Engineer: What surface does the binder cover?

Analyst: It covers a patch of strands and neighbouring loops on a DUF1820 family protein from Marinicella, where hydrophobic side chains lie among lysines. The binder is a nanobody. All structures and binding effects here come from computation rather than measurement.

Engineer: Each chain is numbered sequentially, without an antibody scheme.

The target: MKTKSLYRINYITNADVYELYAQSVSSQDMLGFITLSDLLFEVNTQVVIDPVEERLKTEFEGVKTLHIPLHNVLKIEEVEQKQSCKIKALKAHNNITTLSPQPGTKP

The starting nanobody: QVQLQESGGGLVQAGGSLRLSCAASGNIFSLPLMGWYRQAPGKEREFVAAIIFGGNTFYADSVKGRFTISRDNAKNTVYLQMNSLKPEDTAVYYCASIADDYWGQGTQVTVSS

The two are predicted to dock like this:
Amino acid sequence: MKTKSLYRINYITNADVYELYAQSVSSQDMLGFITLSDLLFEVNTQVVIDPVEERLKTEFEGVKTLHIPLHNVLKIEEVEQKQSCKIKALKAHNNITTLSPQPGTKP
Amino acid sequence: QVQLQESGGGLVQAGGSLRLSCAASGNIFSLPLMGWYRQAPGKEREFVAAIIFGGNTFYADSVKGRFTISRDNAKNTVYLQMNSLKPEDTAVYYCASIADDYWGQGTQVTVSS
């Protein structure tokens, strides 16, 4: 029985650094791109709502395969356990948790 | 581990220019996202500029058009060219390897009016 791999991918888009989890990563599907499949969302905690994870789940709803330009990929790690997906804006302070204290967000 | 060392700070008159350097050393892989942050007295640290390994750049609105970030990947060094400096640019400037969360100790930039 094959154990599925788990990857943590960090990449940059529109001045935001995304940290996503996928079960498949390939460099051979599209020249100049890294391909992610089987994206994973949802933290295991049932009571605490992670607004970042919920935003990402909605953003990638219906995405079977994500192709990321190689020059936007920062790091790919094979990991043992999924943690919460993250978005880090370059313009924000790193002390802010996944819940945003800022008044209203604009799309 | 990675160490970041800033240099090039100092005192300069408004309208002047400075060039900051950030040399990275240690067991580094590629430093895929390097940048500059600054902190003025009594204020929170704020983003200034970032550059990815491939050369794409990102700037805070307050410095766009005046500051230029660049990198020399062969030297593992990142630069911040600061032109048309204003007193509100006065701060400690920190170099960062943003993807890996490494930070330098900072270099003081003081812009006199």

What does L33I do in CDR1?

Analyst: Leu33 rests against the target's Ile12 and Leu74. The predicted effect is negative, and the design has no reliable pose. Isoleucine is just as hydrophobic, so its branching near the backbone may be the difficulty.

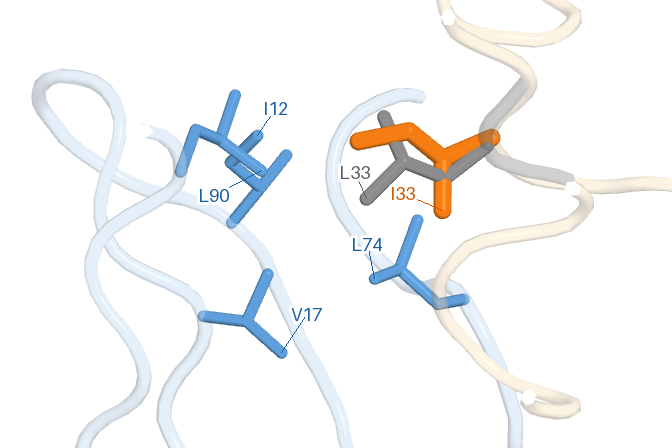
L33I, overlaid on the earlier pose, near target Ile12, Val17, Leu74 and Leu90, with the old side chain gray, the new one orange and target residues blue. Only one of the repeated predictions is pictured each time, with dashes for its possible hydrogen bonds; the description keeps to bonds found in a majority of the models.

Engineer: The starting design remains our template, the best so far. What about F58M with D100E?

Analyst: Phe58 in CDR2 touches the target's Ile12, Ala15 and Leu90, while Asp100 in CDR3 forms a salt bridge with its Lys75. This is a poorer predicted binder, with uncertain placement. Losing the flat ring may matter, but the substitutions cannot be separated.

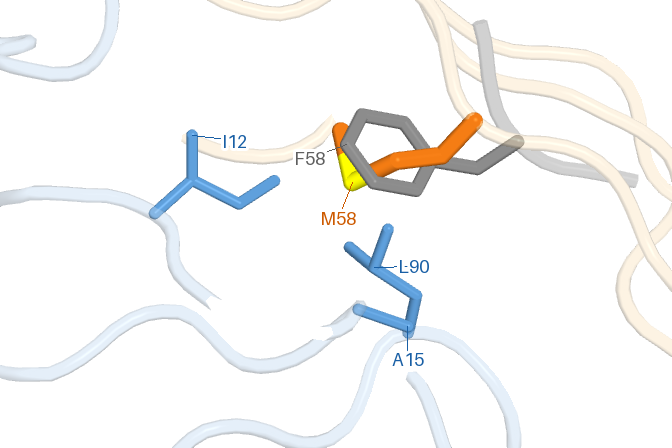
F58M beside target Ile12, Ala15 and Leu90.

Engineer: And F58Y with D101I?

Analyst: Phe58 has those same nonpolar neighbours, and CDR3's Asp101 has no consistent partner. The predicted effect is negative, with no dependable pose. Tyrosine's hydroxyl could be awkward in hydrophobic surroundings, though the lost charge could also contribute.

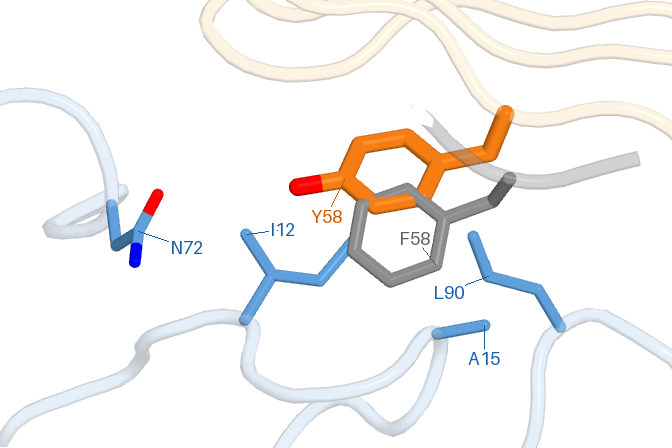
F58Y with target Ile12, Ala15, Asn72 and Leu90.

Engineer: How does L33Q with F58W fare?

Analyst: Both original residues touch the target's Ile12, Leu33 also reaching Leu74 and Phe58 reaching Ala15 and Leu90. The design is a much poorer predicted binder and finds no settled position. A polar amide and a bulkier ring could each disturb that hydrophobic cluster.

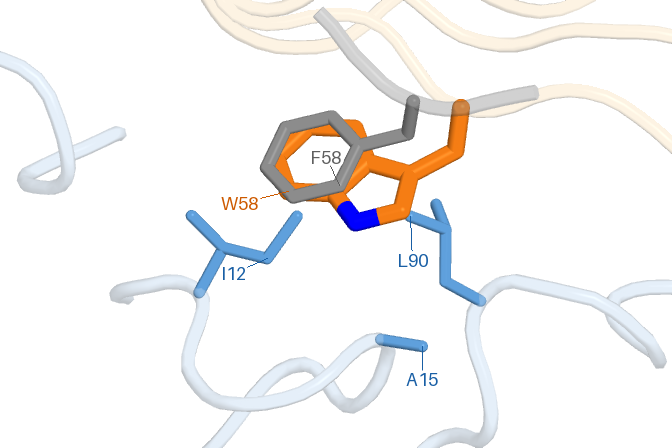
F58W next to target Ile12, Ala15 and Leu90.

Engineer: What happens with A99V in CDR3?

Analyst: Ala99 touches the target's Leu74. The predicted effect is positive, making this the template. Val99 keeps that contact, reaches target Asn10 and forms a backbone hydrogen bond with Lys88. The binder's Ile52 gains Leu74, while its Leu33 loses Ile12. Valine probably fills space that alanine leaves open.

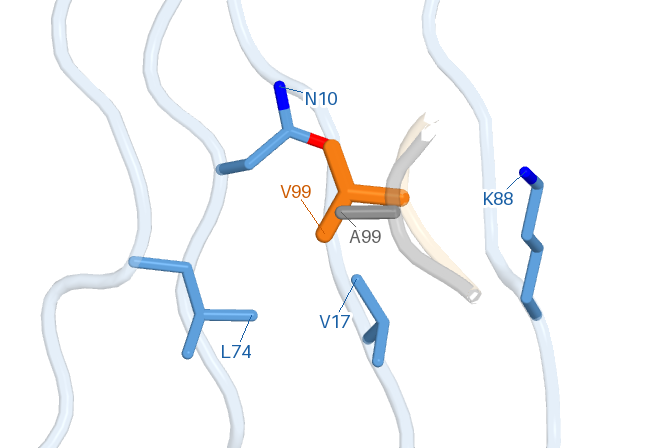
A99V, with the old binder overlaid on the new pose, among target Asn10, Val17, Leu74 and Lys88.

Engineer: Then N56L with V99G?

Analyst: Asn56 in CDR2 grazes the target's His71, and Val99 engages Asn10, Leu74 and Lys88. The predicted effect is strongly negative, leaving the pose unresolved. Glycine removes the side chain and loosens the loop, a plausible cost, although Leu56 may share responsibility.

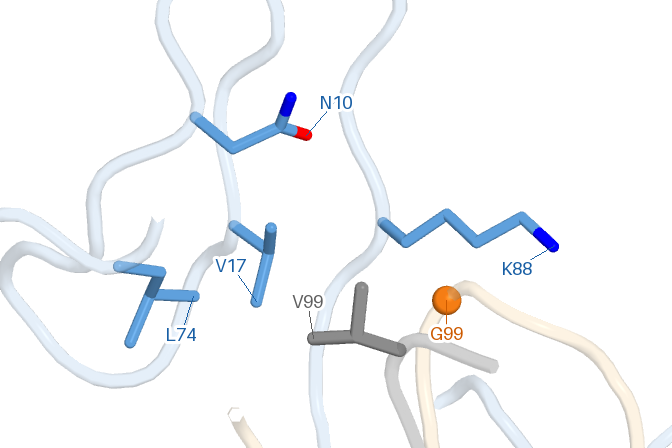
V99G near target Asn10, Val17, Leu74 and Lys88.

Engineer: What of P32I with D101Y?

Analyst: Pro32 in CDR1 lies against the target's Leu74, and in this template Asp101 forms a salt bridge with its Lys88. Together they give a far poorer predicted binder, without a trustworthy pose. Tyrosine cannot supply that charge pairing, and isoleucine may also reshape CDR1.

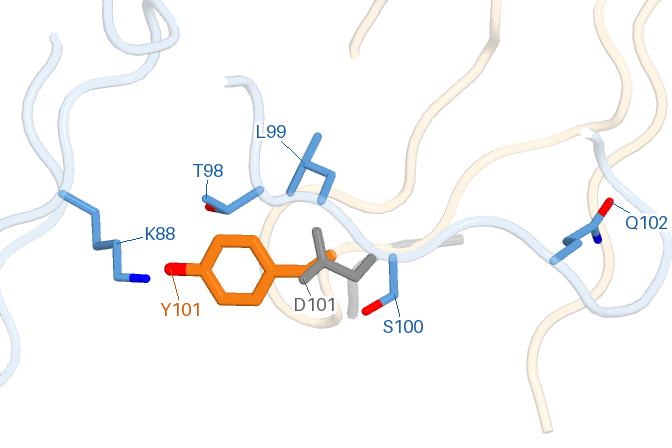
D101Y with target Lys88, Thr98, Leu99, Ser100 and Gln102.

Engineer: And P32N alone?

Analyst: It replaces the same proline beside the target's Leu74. This is a better predicted binder and becomes the template. Asn32 still touches Leu74 and adds a hydrogen bond to its backbone, while the binder's Leu33 regains Ile12. Unlike proline, asparagine can donate hydrogen bonds, which likely suits this exposed stretch of strand.

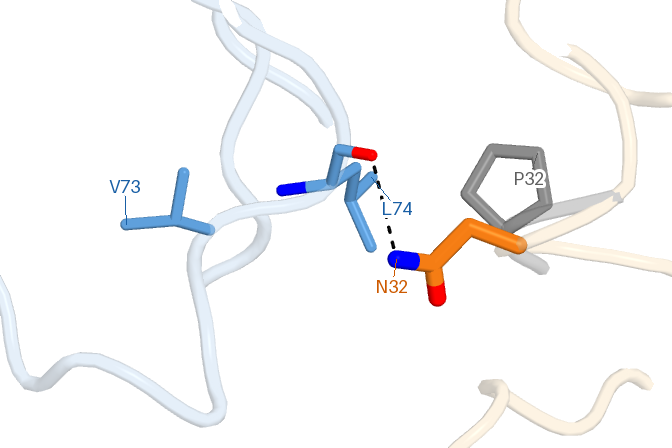
P32N beside target Val73 and Leu74.

Engineer: What does N56R with D100E do?

Analyst: Asn56 now has no regular contact, and Asp100 pairs with the target's Lys75. The predicted effect is positive, so both carry forward. Arg56 hydrogen-bonds to target Asn72, and Glu100 keeps the salt bridge while also lying along Lys75. The pose moves, separating binder Leu33 from Ile12 and binder Trp103 from target Leu99. Longer reach may help at either position, but neither gets individual credit.

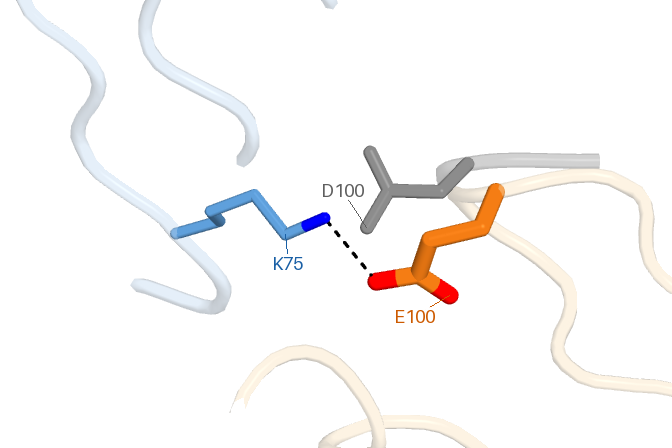
D100E next to target Lys75.

Engineer: How about S30G with G54D?

Analyst: Ser30 in CDR1 brushes the target's Lys75, and Gly54 in CDR2 has no lasting contact. The result is a better predicted binder and the new template. Gly30 still only brushes Lys75, and Asp54 skims target His71. As the binder resettles, its Leu33 gains Leu90, Ile52 gains Ile12 and Arg56 gains His71. The substituted residues' own contacts explain little, so the benefit may come through loop shape.

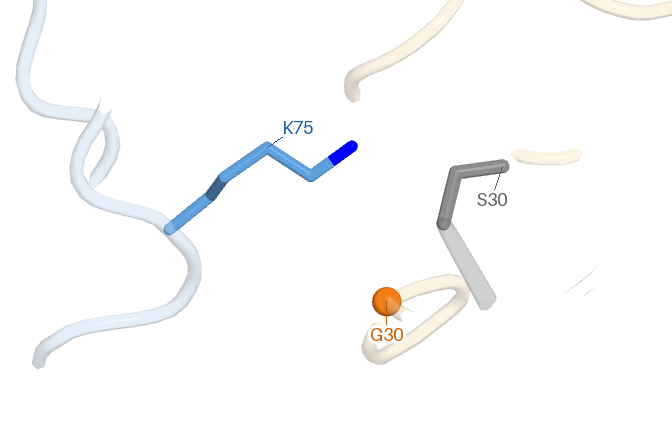
S30G near target Lys75.

Engineer: What about L33P with I98M?

Analyst: Leu33 now bridges the target's Leu74 and Leu90. Ile98 in CDR3 touches Leu90 and has a backbone hydrogen bond with Lys88. The predicted effect is sharply negative. Met98 preserves those interactions, but Pro33 keeps only Leu74. Binder Asn32 loses its hydrogen bond, Phe58 loses Ala15 and Val99 loses Leu74. Proline may distort CDR1, though methionine's part is unknown.

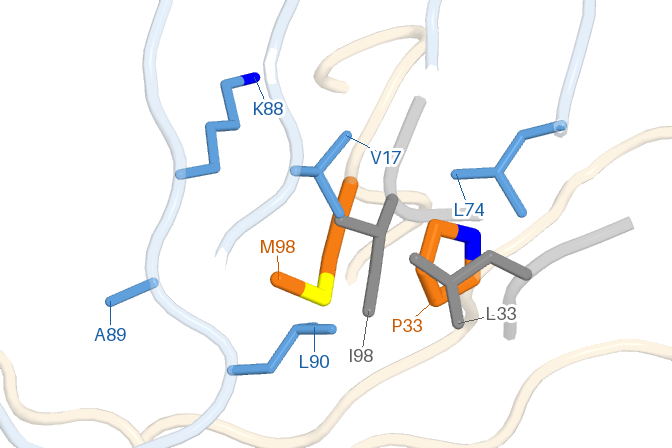
L33P and I98M among target Val17, Leu74, Lys88, Ala89 and Leu90.

Engineer: And A50M with V99S?

Analyst: Ala50 in CDR2 sits against the target's Leu90, and Val99 against its Asn10 and Leu74. That makes a much poorer predicted binder, with no clear placement. Methionine might crowd Leu90, while serine offers Leu74 less hydrophobic surface.

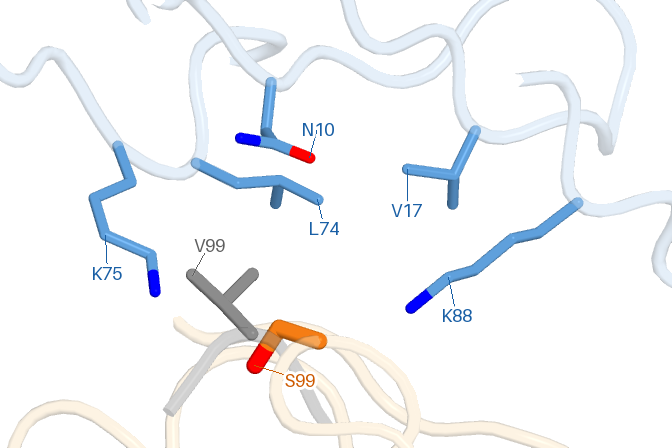
V99S with target Asn10, Val17, Leu74, Lys75 and Lys88.

Engineer: What does V99Q do by itself?

Analyst: It replaces the valine touching the target's Asn10 and Leu74. The predicted effect is large and negative. Gln99 retains only Leu74, and the pose shifts. Binder Leu33 loses Leu90, and Glu100 no longer lies along Lys75. A long polar side chain apparently fits less well than compact valine.

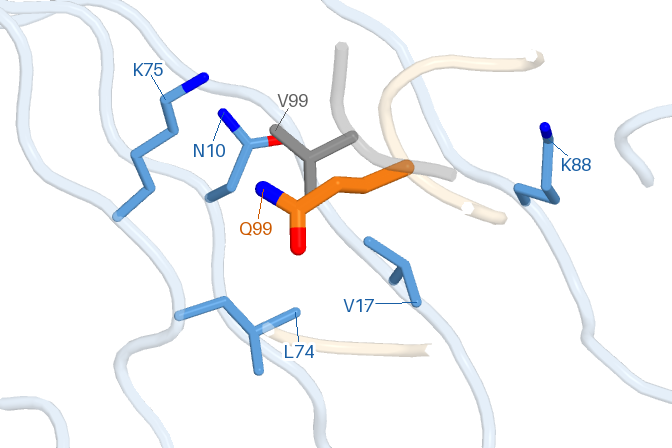
V99Q amid target Asn10, Val17, Leu74, Lys75 and Lys88.

Engineer: Then D54N with V99F?

Analyst: Asp54 is at the fringe of the target's His71, and Val99 again meets Asn10 and Leu74. This is a far poorer predicted binder, and its orientation is uncertain. Phenylalanine may be too large for the site, though removing Asp54's charge is not tested separately.

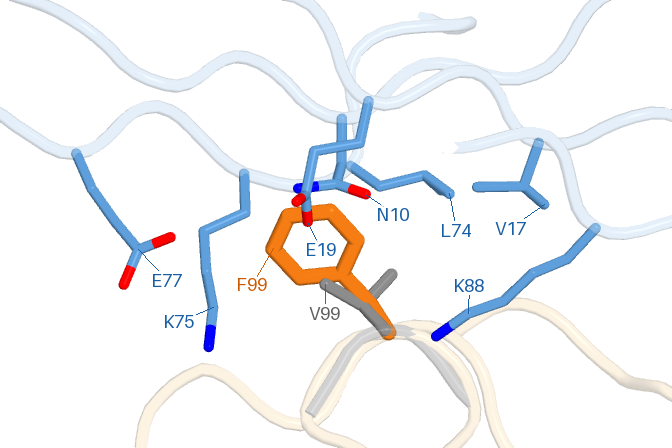
V99F, overlaid on the earlier pose, with target Asn10, Val17, Glu19, Leu74, Lys75, Glu77 and Lys88.

Engineer: How does L33M with Y59F compare?

Analyst: Leu33 spans the target's Leu74 and Leu90, while Tyr59 in CDR2 lightly touches its Leu90 and Lys91. The predicted effect is heavily negative. Met33 keeps both leucines and adds target Val17, and Phe59 only grazes Leu90. In the shifted pose, binder Val99 gains Lys75, but Arg56 loses its packing with His71 and Phe58 loses Ala15. The added contacts may come at the expense of CDR2's fit, and either substitution could be responsible.

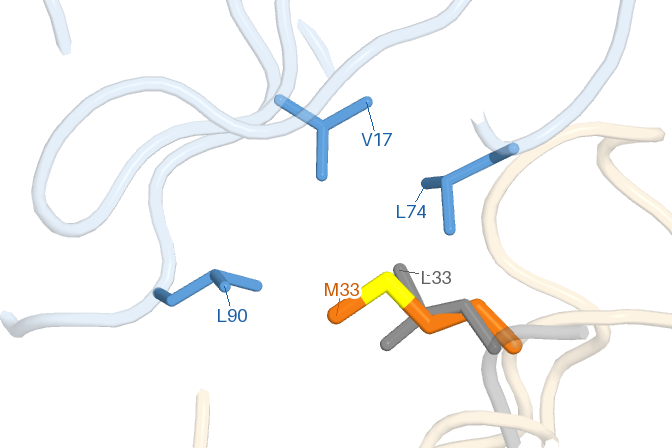
L33M beside target Val17, Leu74 and Leu90.

Engineer: And Y59Q with D101L?

Analyst: Tyr59 skirts the target's Leu90 and Lys91, and Asp101 has its salt bridge with Lys88. The design is a poorer predicted binder. Gln59 makes a backbone hydrogen bond with Lys91, and Leu101 meets target Lys88 and Leu99. The binder moves, bringing its Phe29 to Lys75 and its Trp103 to target Pro101. However, Leu33 loses Leu90, Ile98 loses its hydrogen bond and Glu100 its packing along Lys75. The gains seemingly do not repay these losses and the missing salt bridge.

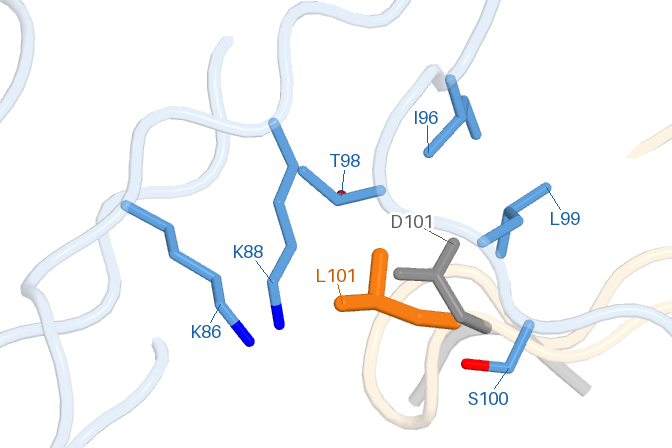
D101L, with the old binder overlaid on the new pose, near target Lys86, Lys88, Ile96, Thr98, Leu99 and Ser100.

Engineer: Which design is best overall?

Analyst: The template carrying S30G, P32N, G54D, N56R, A99V and D100E. It is a far better predicted binder than the start, with a confidently modelled interface.

Its sequence: QVQLQESGGGLVQAGGSLRLSCAASGNIFGLNLMGWYRQAPGKEREFVAAIIFDGRTFYADSVKGRFTISRDNAKNTVYLQMNSLKPEDTAVYYCASIVEDYWGQGTQVTVSS

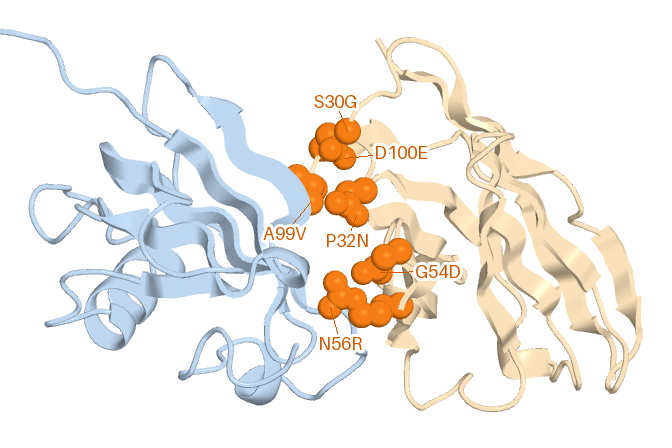
The whole final complex, with the target pale blue, the binder pale orange and side chains that differ from the start as orange spheres.

Engineer: So what does this target want from a binder?

Analyst: The predictions favor close-fitting hydrophobic side chains over the target's Ile12, Leu74 and Leu90, supplied by the binder's Leu33, Phe47, Ala50, Ile52, Phe58, Ile98 and Val99. Around them, they favor binder Asn32 bonding to Leu74's backbone, Arg56 reaching His71 and Asn72, and acidic residues at 100 and 101 facing Lys75 and Lys88. The clearest single gains are compact, nonpolar Val99 and hydrogen-bonding Asn32.

They argue against isoleucine at binder position 33 and glutamine at 99. Other replacements of Leu33, Phe58 or Asp101, and glycine, serine or phenylalanine at 99, also look unfavorable, though that evidence comes only from paired substitutions.